Changing a minibinder against a DUF2171 domain-containing protein

The target was a DUF2171 domain-containing protein from Hyphomicrobiales.

Target sequence: MTMTLRNLHLPISHRMLVLDARGNRVGRVDGLAEGNEIRLTRDDSPDGVHHYIPLDWVAEIGRSVHLNKCCTEIYRDRA

Starting binder sequence: GPSQADARRIRRLMDEAIDEIRRKSPDPFGAAISVENFQTLKRELREAPIEEAIDAAHASVRIHAARNPRSPLHRRLLAEVERAHRKVLA

The two are predicted to dock like this:
């Protein structure tokens, strides 16, 4: 099953793995959110809340979602 | 399909990869992230459905091995994960 955002059919499904540019696990897909973001499951959250990844960071979608940013870049922007 | 023995061999190789990353990485922040990644994959190989865990390990290890082409350890880890992943696909 794929998800729809603003009339776009994205090949992103519930629980798909999300990897950074170096192959490090960022999380798993919980769903799509307003503002063109991927909501991640809480299972990978150190603080128990959902975290969000902008769709602009997606480089490729295959069996997993591959980002064009490394976690070091991701955490730098959030810290 | 893949077995718990497959999962154990992969986890042991991930332990070795963690040790190598800690010893050799010039980037401590990046190393910590890679170590945490492998610790999460190891936990899933112990606790999650085995096919899902091997699929996740395969996706991650492919990229790590490609970024470390001179590491015999990463090549061994990739080979073991690919072997187990073929059992998932069969």
């Amino acid at each position: 099953m794929t998800m729809t955002l603003r009339n776009l059919h994205l090949p992103i499904s519930h629980r798909m793995l999300v990897l950074d540019a170096r192959g490090n696990r960022v999380g798993r897909v919980d769903g799509l959110a307003e503002g063109n973001e991927i909501r991640l499951t809480r299972d990978d959250s150190p603080d128990g809340v959902h975290h969000y990844i902008p769709l602009d960071w997606v480089a490729e979608i295959g069996r997993s979602v591959h980002l064009n940013k490394c976690c070091t870049e991701i955490y730098r922007d959030r810290a | 399909g893949p077995s718990q023995a497959d999962a154990r061999r992969i986890r042991r190789l991930m332990d070795e990869a963690i040790d190598e990353i800690r010893r050799k990485s010039p980037d401590p922040f990046g190393a910590a992230i890679s170590v945490e990644n492998f610790q999460t994959l190891k936990r899933e190989l112990r606790e999650a459905p085995i096919e899902e865990a091997i699929d996740a390990a395969h996706a991650s290890v492919r990229i790590h091995a490609a970024r470390n082409p001179r590491s015999p350890l990463h090549r061994r880890l990739l080979a073991e994960v690919e072997r187990a992943h073929r059992k998932v696909l069969a």

All structures and binding effects here were computed, and would need experiments to confirm them.

Round 1 changed the binder by I33V, S34A, N37Q and E52Q, and against the starting baseline it likely lost heavily on binding. The variant could not be placed reliably on the target and was dropped. On the binder's second helix, Ile33 had rested against target Asn24, Cys71 and Thr72, while Asn37 had hydrogen-bonded to the backbone of target Arg25. Glutamine keeps asparagine's amide but holds it farther out, which may have spoiled that bond.

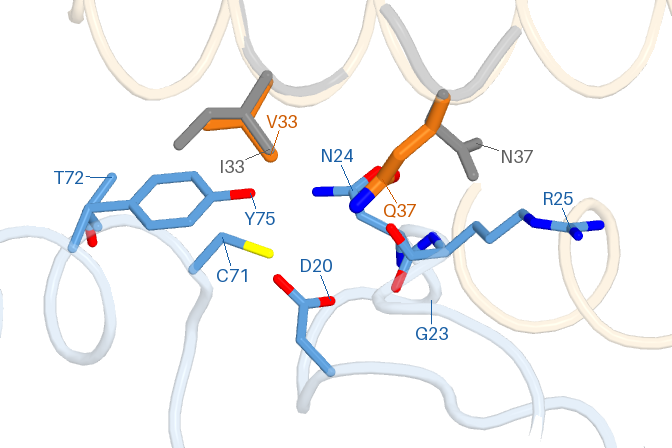
I33V and N37Q overlaid on the earlier pose near target Asn24, Arg25, Cys71 and Thr72, with old side chains gray, new ones orange and target residues blue. Only one of the repeated predictions is pictured each time, with dashes for its possible hydrogen bonds; the text follows the consensus of the predictions, so the two can differ.

Round 2 introduced S34E and H85R, which were predicted to make the binder stick more tightly. Both entered the baseline. Glu34 only grazed target Asn24, as serine had, and Arg85 on the fourth helix approached target Arg63, a normally unfavorable pairing of positive charges. Neither contact explained the gain, although binder His64 added a hydrogen bond to the backbone of target Gly23.

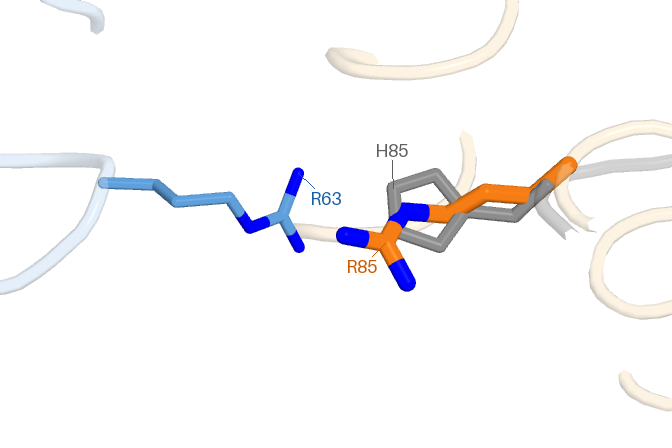
H85R beside target Arg63.

Round 3 combined F29M, D55L, A56M and I63V, and the prediction placed it far below the baseline. It had no dependable pose and was discarded. Binder Phe29 had lain against target Thr72, and Ile63, on the third helix, against target Arg22 and Gly23. Trading a rigid ring for a flexible chain and shortening the isoleucine could have loosened both patches.

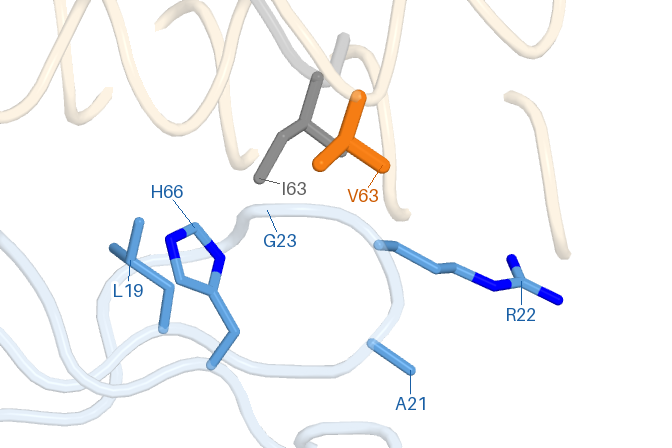
I63V with target Leu19, Arg22, Gly23 and His66.

Round 4 paired I33H with A59W, and the outcome was a large predicted loss of binding. No credible complex emerged, so the baseline stood. Binder Ala59 had lightly touched target Leu17, Leu19, Arg63 and Ser64. Such light contact can suggest room to fill, but tryptophan may have been too large for it. Histidine also altered the contact with target Cys71, Thr72 and Tyr75.

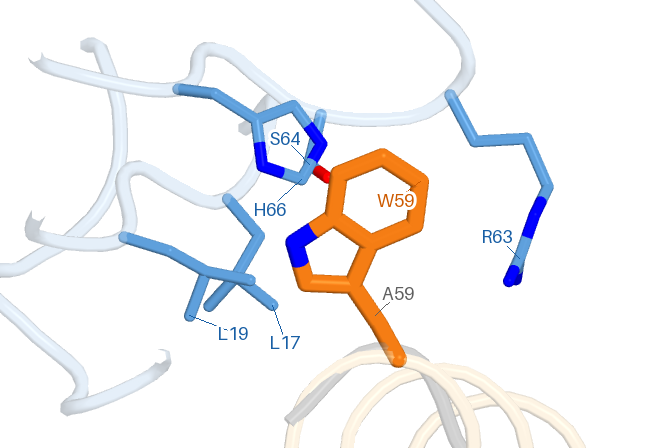
A59W overlaid on the earlier pose near target Leu17, Leu19, Arg63 and Ser64.

Round 5 tried E34W, N37V, A56R and I63L, which likely lost to the baseline by a wide margin. The binder's position became uncertain, and nothing was kept. Valine could not supply the side-chain hydrogen bond of binder Asn37. Arginine at 56 also put positive charge where alanine had skirted target Arg25 and Arg28, so repulsion was another possible cause.

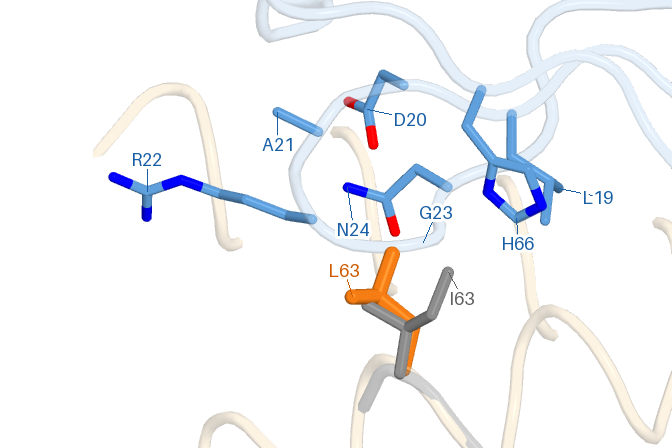
I63L overlaid on the earlier pose near target Leu19, Arg22, Gly23 and His66.

In round 6, F29Y, H64W, R67D and R85W were expected to make the binder stick less tightly, and were not retained. Some new contacts looked attractive: binder Asp67 formed a salt bridge with target Arg22, Trp85 leaned on target Arg63, and Tyr29 still met target Thr72. However, Trp64 only brushed target Arg22, whereas His64 had hydrogen-bonded to target Asn24 and the backbone of Arg22 and Gly23. Losing that network, along with the bridge from binder Glu44 to target Arg28, may have outweighed the better charge pairing.

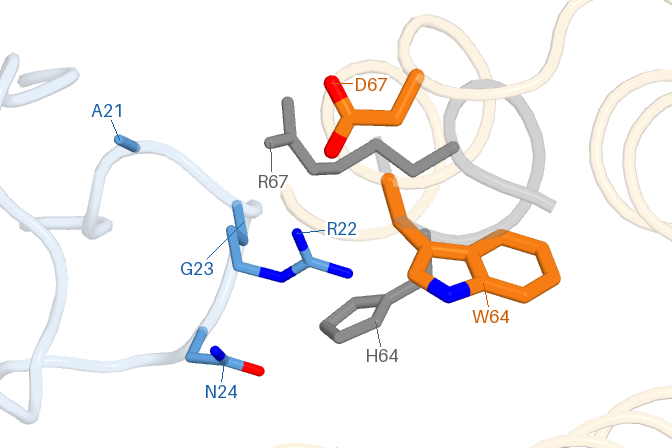
H64W and R67D with target Ala21, Arg22, Gly23 and Asn24.

Round 7 made I21V, I33M, S60V and H64R, and was computed to fall far below the baseline. Lacking a trustworthy pose, it was set aside. Binder Ser60 and His64 had both hydrogen-bonded to the backbone of target Gly23. Valine has no hydroxyl, and arginine is longer than histidine and positively charged, so this grip on the loop was plausibly lost.

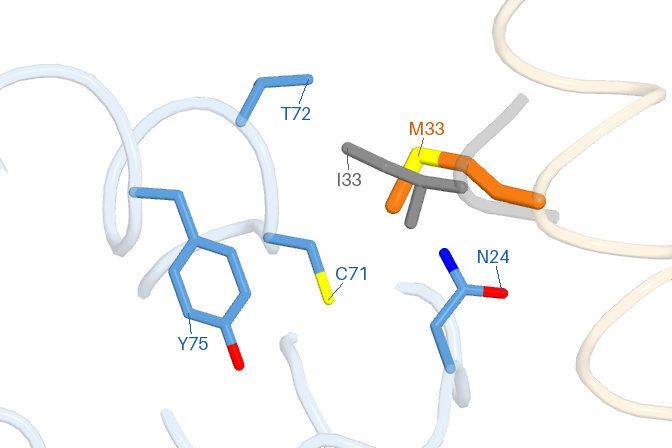
I33M with target Asn24, Cys71, Thr72 and Tyr75.

For N37Y, A59F and R67W in round 8, the modelled outcome was a steep loss of binding. No convincing arrangement was found, and the baseline was unchanged. Large rings replaced the binder's amide at target Arg25, its methyl group near target Leu17 and Leu19, and its flexible chain along target Arg22. Crowding was a reasonable suspect, though no single ring could be blamed.

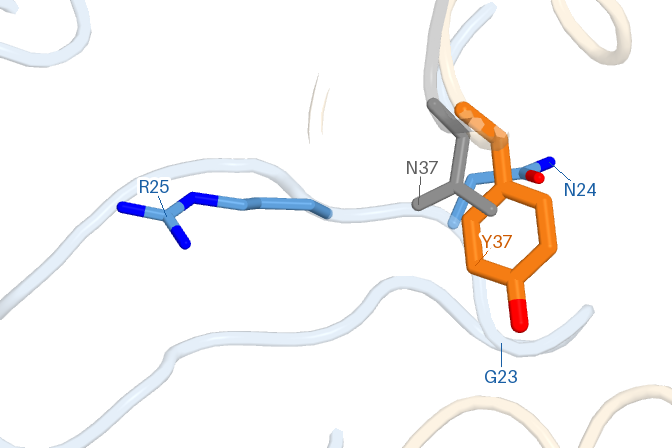
N37Y overlaid on the earlier pose near target Gly23, Asn24 and Arg25.

Round 9 tested N37L and R85N, which likely bound far worse than the baseline. The variant had no well-defined pose and was dropped. Leucine resembles asparagine in shape but cannot hydrogen-bond through its side chain to the backbone of target Arg25. Removing binder Arg85's charge from beside target Arg63 did not rescue the pair, suggesting that the amide mattered.

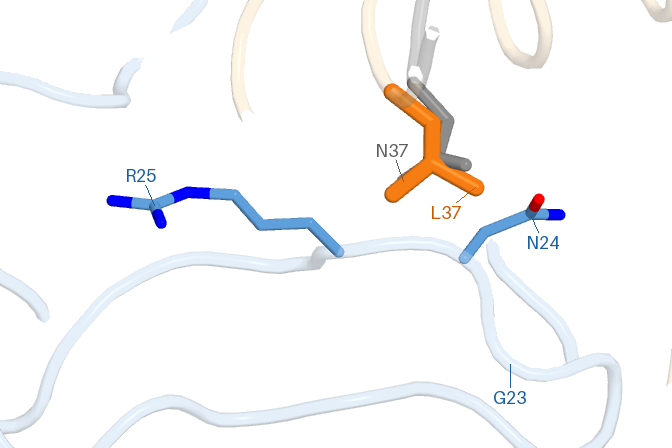
N37L with target Gly23, Asn24 and Arg25.

Round 10 brought E52K and A59E, predicted to make the binder stick much less tightly. Its placement was unreliable, and neither change survived. Binder Glu52 had formed salt bridges with target Arg15 and Arg28, which lysine would tend to repel. Glutamate at 59 might have paired with target Arg63, but it also brought bulk and charge toward target Leu17 and Leu19.

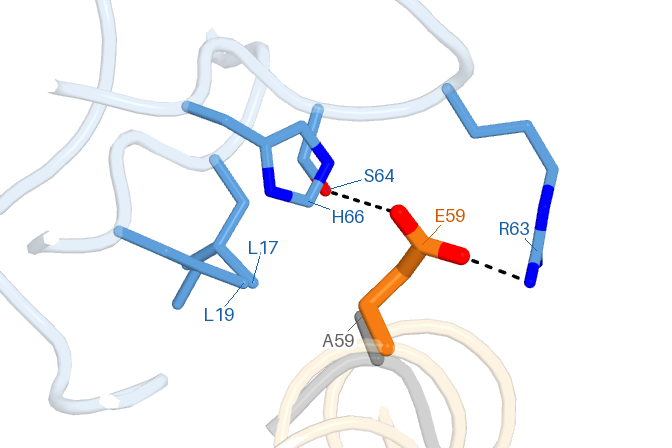
A59E with target Leu17, Leu19, Arg63 and Ser64.

Round 11 joined E44W, A59M, I63Y and H64Q, and the calculation put it far beneath the baseline. It was rejected with its pose unresolved. Tryptophan removed the charge that had linked binder Glu44 to target Arg25 and Arg28. Methionine and tyrosine enlarged side chains a helical turn apart, possibly holding the third helix away from the target loop around Gly23.

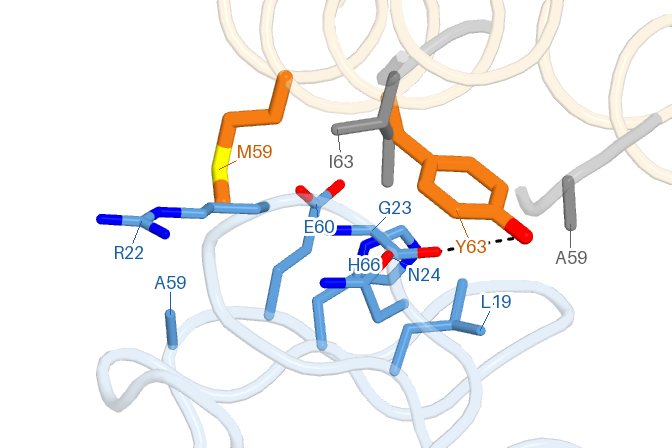
I63Y and A59M with target Leu19, Arg22, Gly23 and His66.

The result of F29V, A59H and H64R in round 12 was a severe predicted loss of binding. No stable placement appeared, and the baseline stayed. Valine offered target Thr72 less surface than binder Phe29 had, and arginine replaced the hydrogen-bonding ring of binder His64. Histidine at 59 was another enlargement in a losing variant, consistent with limited space there.

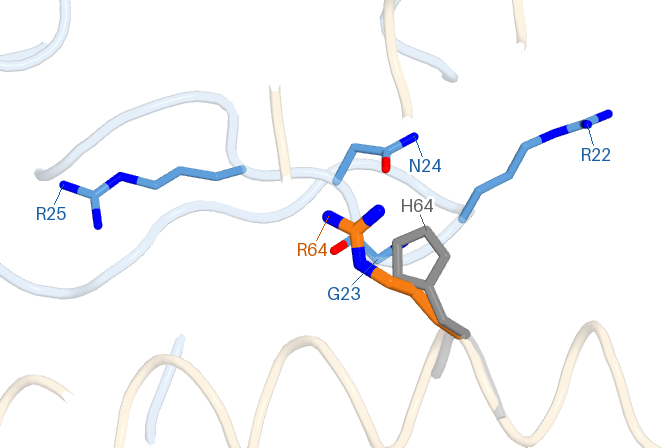
H64R overlaid on the earlier pose near target Arg22, Gly23, Asn24 and Arg25.

Round 13 applied I33R, E44W, E52Y and A59Y, and against the baseline it likely lost badly. It yielded no believable complex and was abandoned. The binder gave up glutamates that had paired with target Arg15, Arg25 and Arg28, and again received a ring at 59. Those changes obscured how arginine at 33 suited target Cys71, Thr72 and Tyr75.

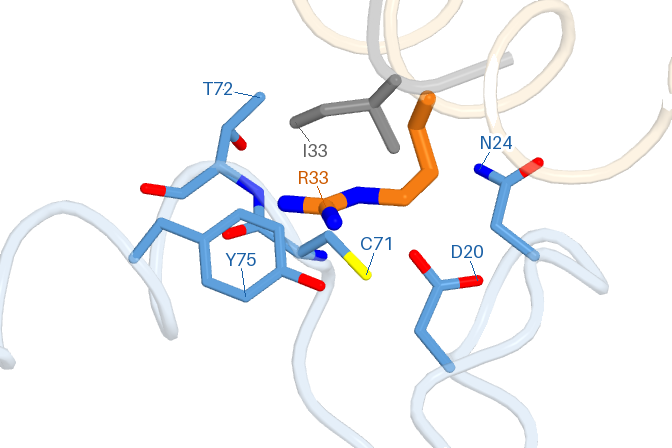
I33R overlaid on the earlier pose near target Asn24, Cys71, Thr72 and Tyr75.

In round 14, I33L, T40D and S60Q were modelled to leave the binder sticking far less tightly. The pose was too uncertain to interpret, and none was kept. Leucine was a conservative swap, and aspartate could in principle attract target Arg25, against which binder Thr40 had rested. Glutamine, however, may have been too long to reproduce binder Ser60's bond to target Gly23.

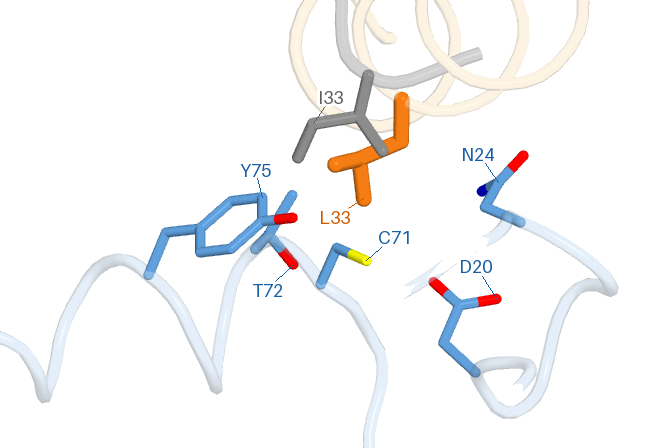
I33L overlaid on the earlier pose near target Asn24, Cys71, Thr72 and Tyr75.

Round 15 combined A5R, I33K, E34A and H74F, and the prediction placed it above the baseline, so all were carried forward. Binder Lys33 lay against target Tyr75, giving up isoleucine's contacts with target Asn24, Cys71 and Thr72. Lysine's long chain can suit an aromatic face while leaving its charge exposed. Ala34 still only skimmed target Asn24, and Arg5 and Phe74 made no lasting target contact.

Elsewhere, binder Phe29 reached target Cys71 and binder Asp27 formed a salt bridge with target Arg22, while binder Glu52 lost its bridges and His64 its bond to target Gly23. The gain could not be assigned to any one change.

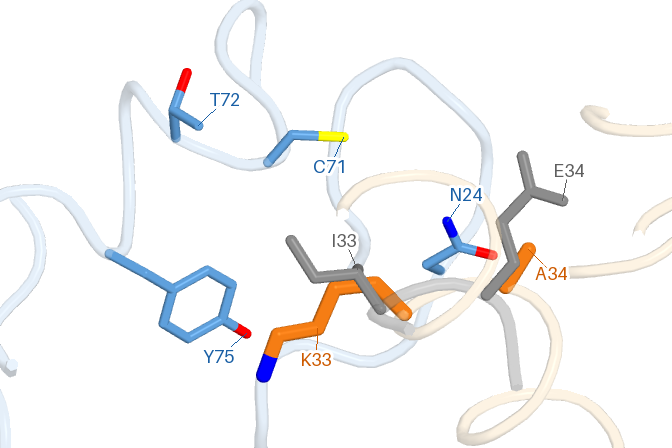
I33K and E34A with target Asn24, Cys71, Thr72 and Tyr75.

Round 16 paired F29W with D55P, and the outcome was a large computed loss of binding. The baseline was retained. Binder Phe29 had covered target Cys71, Thr72 and Tyr75, but tryptophan kept only Thr72, so the larger ring apparently fitted less well. Proline removed binder Asp55's salt bridge with target Arg63 and may also have distorted the third helix.

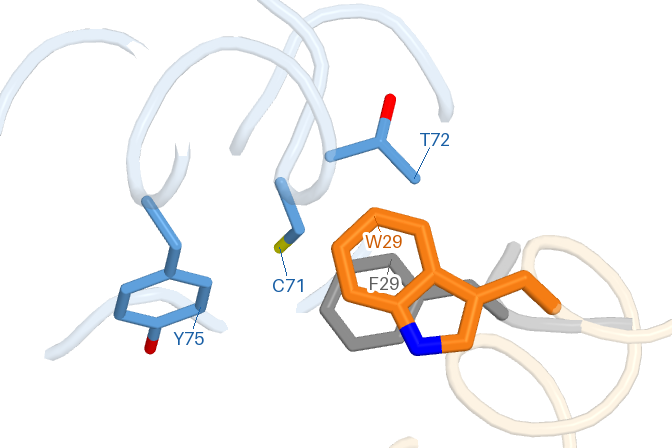
F29W with target Cys71, Thr72 and Tyr75.

Round 17 introduced A7V, G30V and A84V, which likely won on binding and joined the baseline. Binder Gly30, lacking a side chain, had only grazed target Arg22, Asn24 and Cys71. Val30 settled against target Arg22 and Cys71, although binder Asp27 lost its bridge to Arg22. Since Val7 and Val84 made no persistent target contact, filling this small gap was the likeliest explanation, though it was not tested alone.

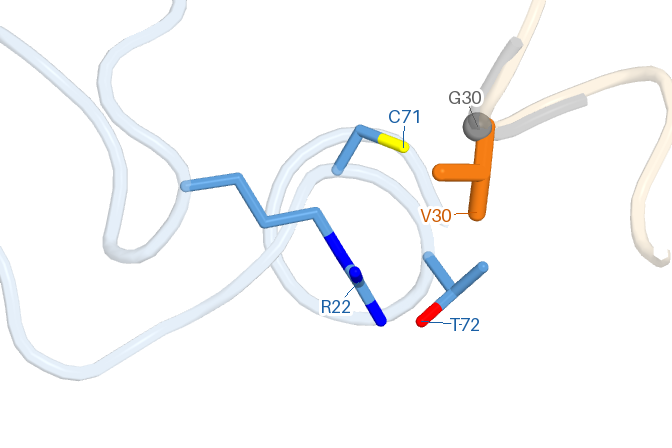
G30V with target Arg22, Cys71 and Thr72.

In round 18, H64Q and R67Q were predicted to make the binder stick less tightly, and were dropped. Binder Gln64 touched target Gly23 and hydrogen-bonded to its backbone, but lacked histidine's bonds to target Arg22 and Asn24. Gln67 relieved the like-charge pairing with target Arg22 yet gave up close packing against it. That relief seemed insufficient to offset the lost contacts.

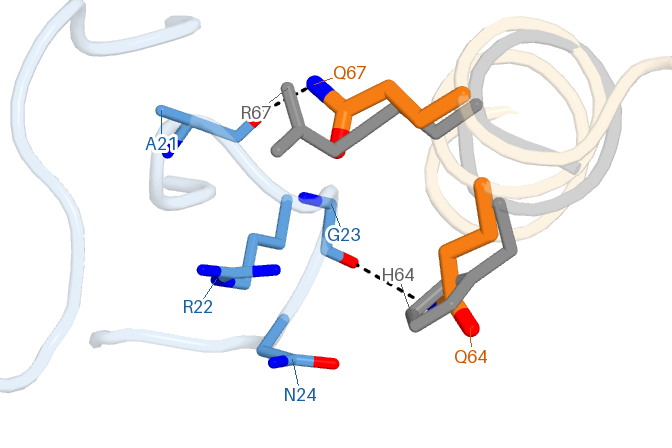
H64Q and R67Q with target Ala21, Arg22, Gly23 and Asn24.

Round 19 tried N37E and E44F, and the computed result lay far below the baseline. No reliable pose remained, and both were discarded. Phenylalanine removed binder Glu44's salt bridge with target Arg25. Glutamate at 37 offered that arginine another negative charge, but it is longer than asparagine and cannot donate a side-chain hydrogen bond, so it was probably a poor substitute at the target backbone.

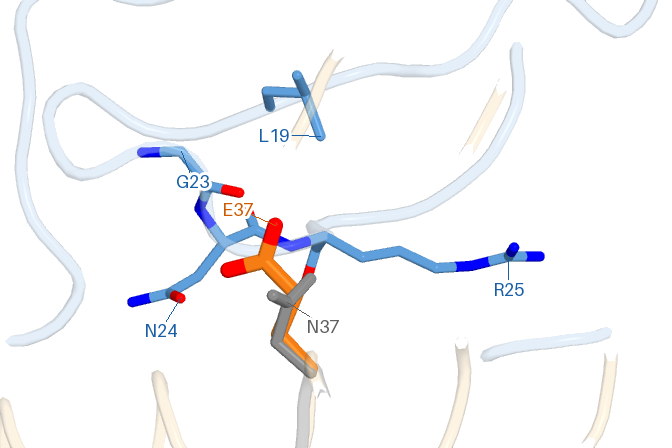
N37E overlaid on the earlier pose near target Gly23, Asn24 and Arg25.

The best design was that of round 17, carrying A5R, A7V, G30V, I33K, S34A, H74F, A84V and H85R. It had a confidently modelled interface and was predicted to bind far better than the start.

Final binder sequence: GPSQRDVRRIRRLMDEAIDEIRRKSPDPFVAAKAVENFQTLKRELREAPIEEAIDAAHASVRIHAARNPRSPLFRRLLAEVERVRRKVLA

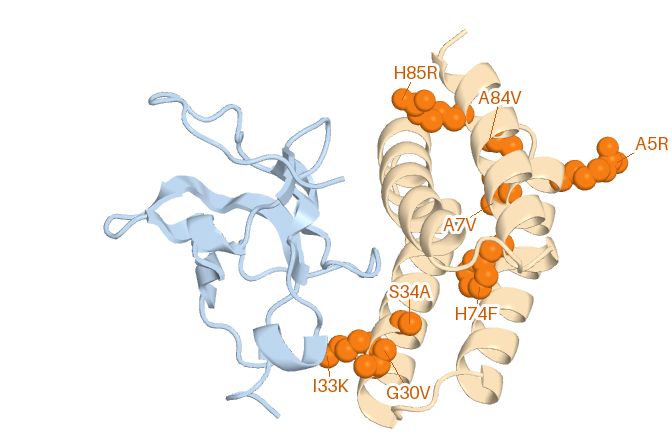
The final complex, with the target pale blue, the binder pale orange and side chains that differ from the start as orange spheres.

The predictions favored a binder whose second and third helices gripped the target loop from Arg22 to Arg25. Binder Asn37, Ser60 and His64 supplied compact polar groups for backbone hydrogen bonds, supported by packing from Thr40, Ile63 and Arg67. Against the target helix bearing Cys71, Thr72 and Tyr75, the preferred combination was phenylalanine at binder position 29, valine at 30 and lysine at 33. Acidic binder residues at 44 and 55 complemented target Arg25 and Arg63.

The predictions disfavored enlarging binder Ala59, replacing Asn37, Ser60 or His64, reshaping Phe29 or Ile63, and stripping the charge from 44 or 55. They also gave no support to trading away close packing merely to separate like charges. Because every round combined changes, these preferences remained inferences about individual positions.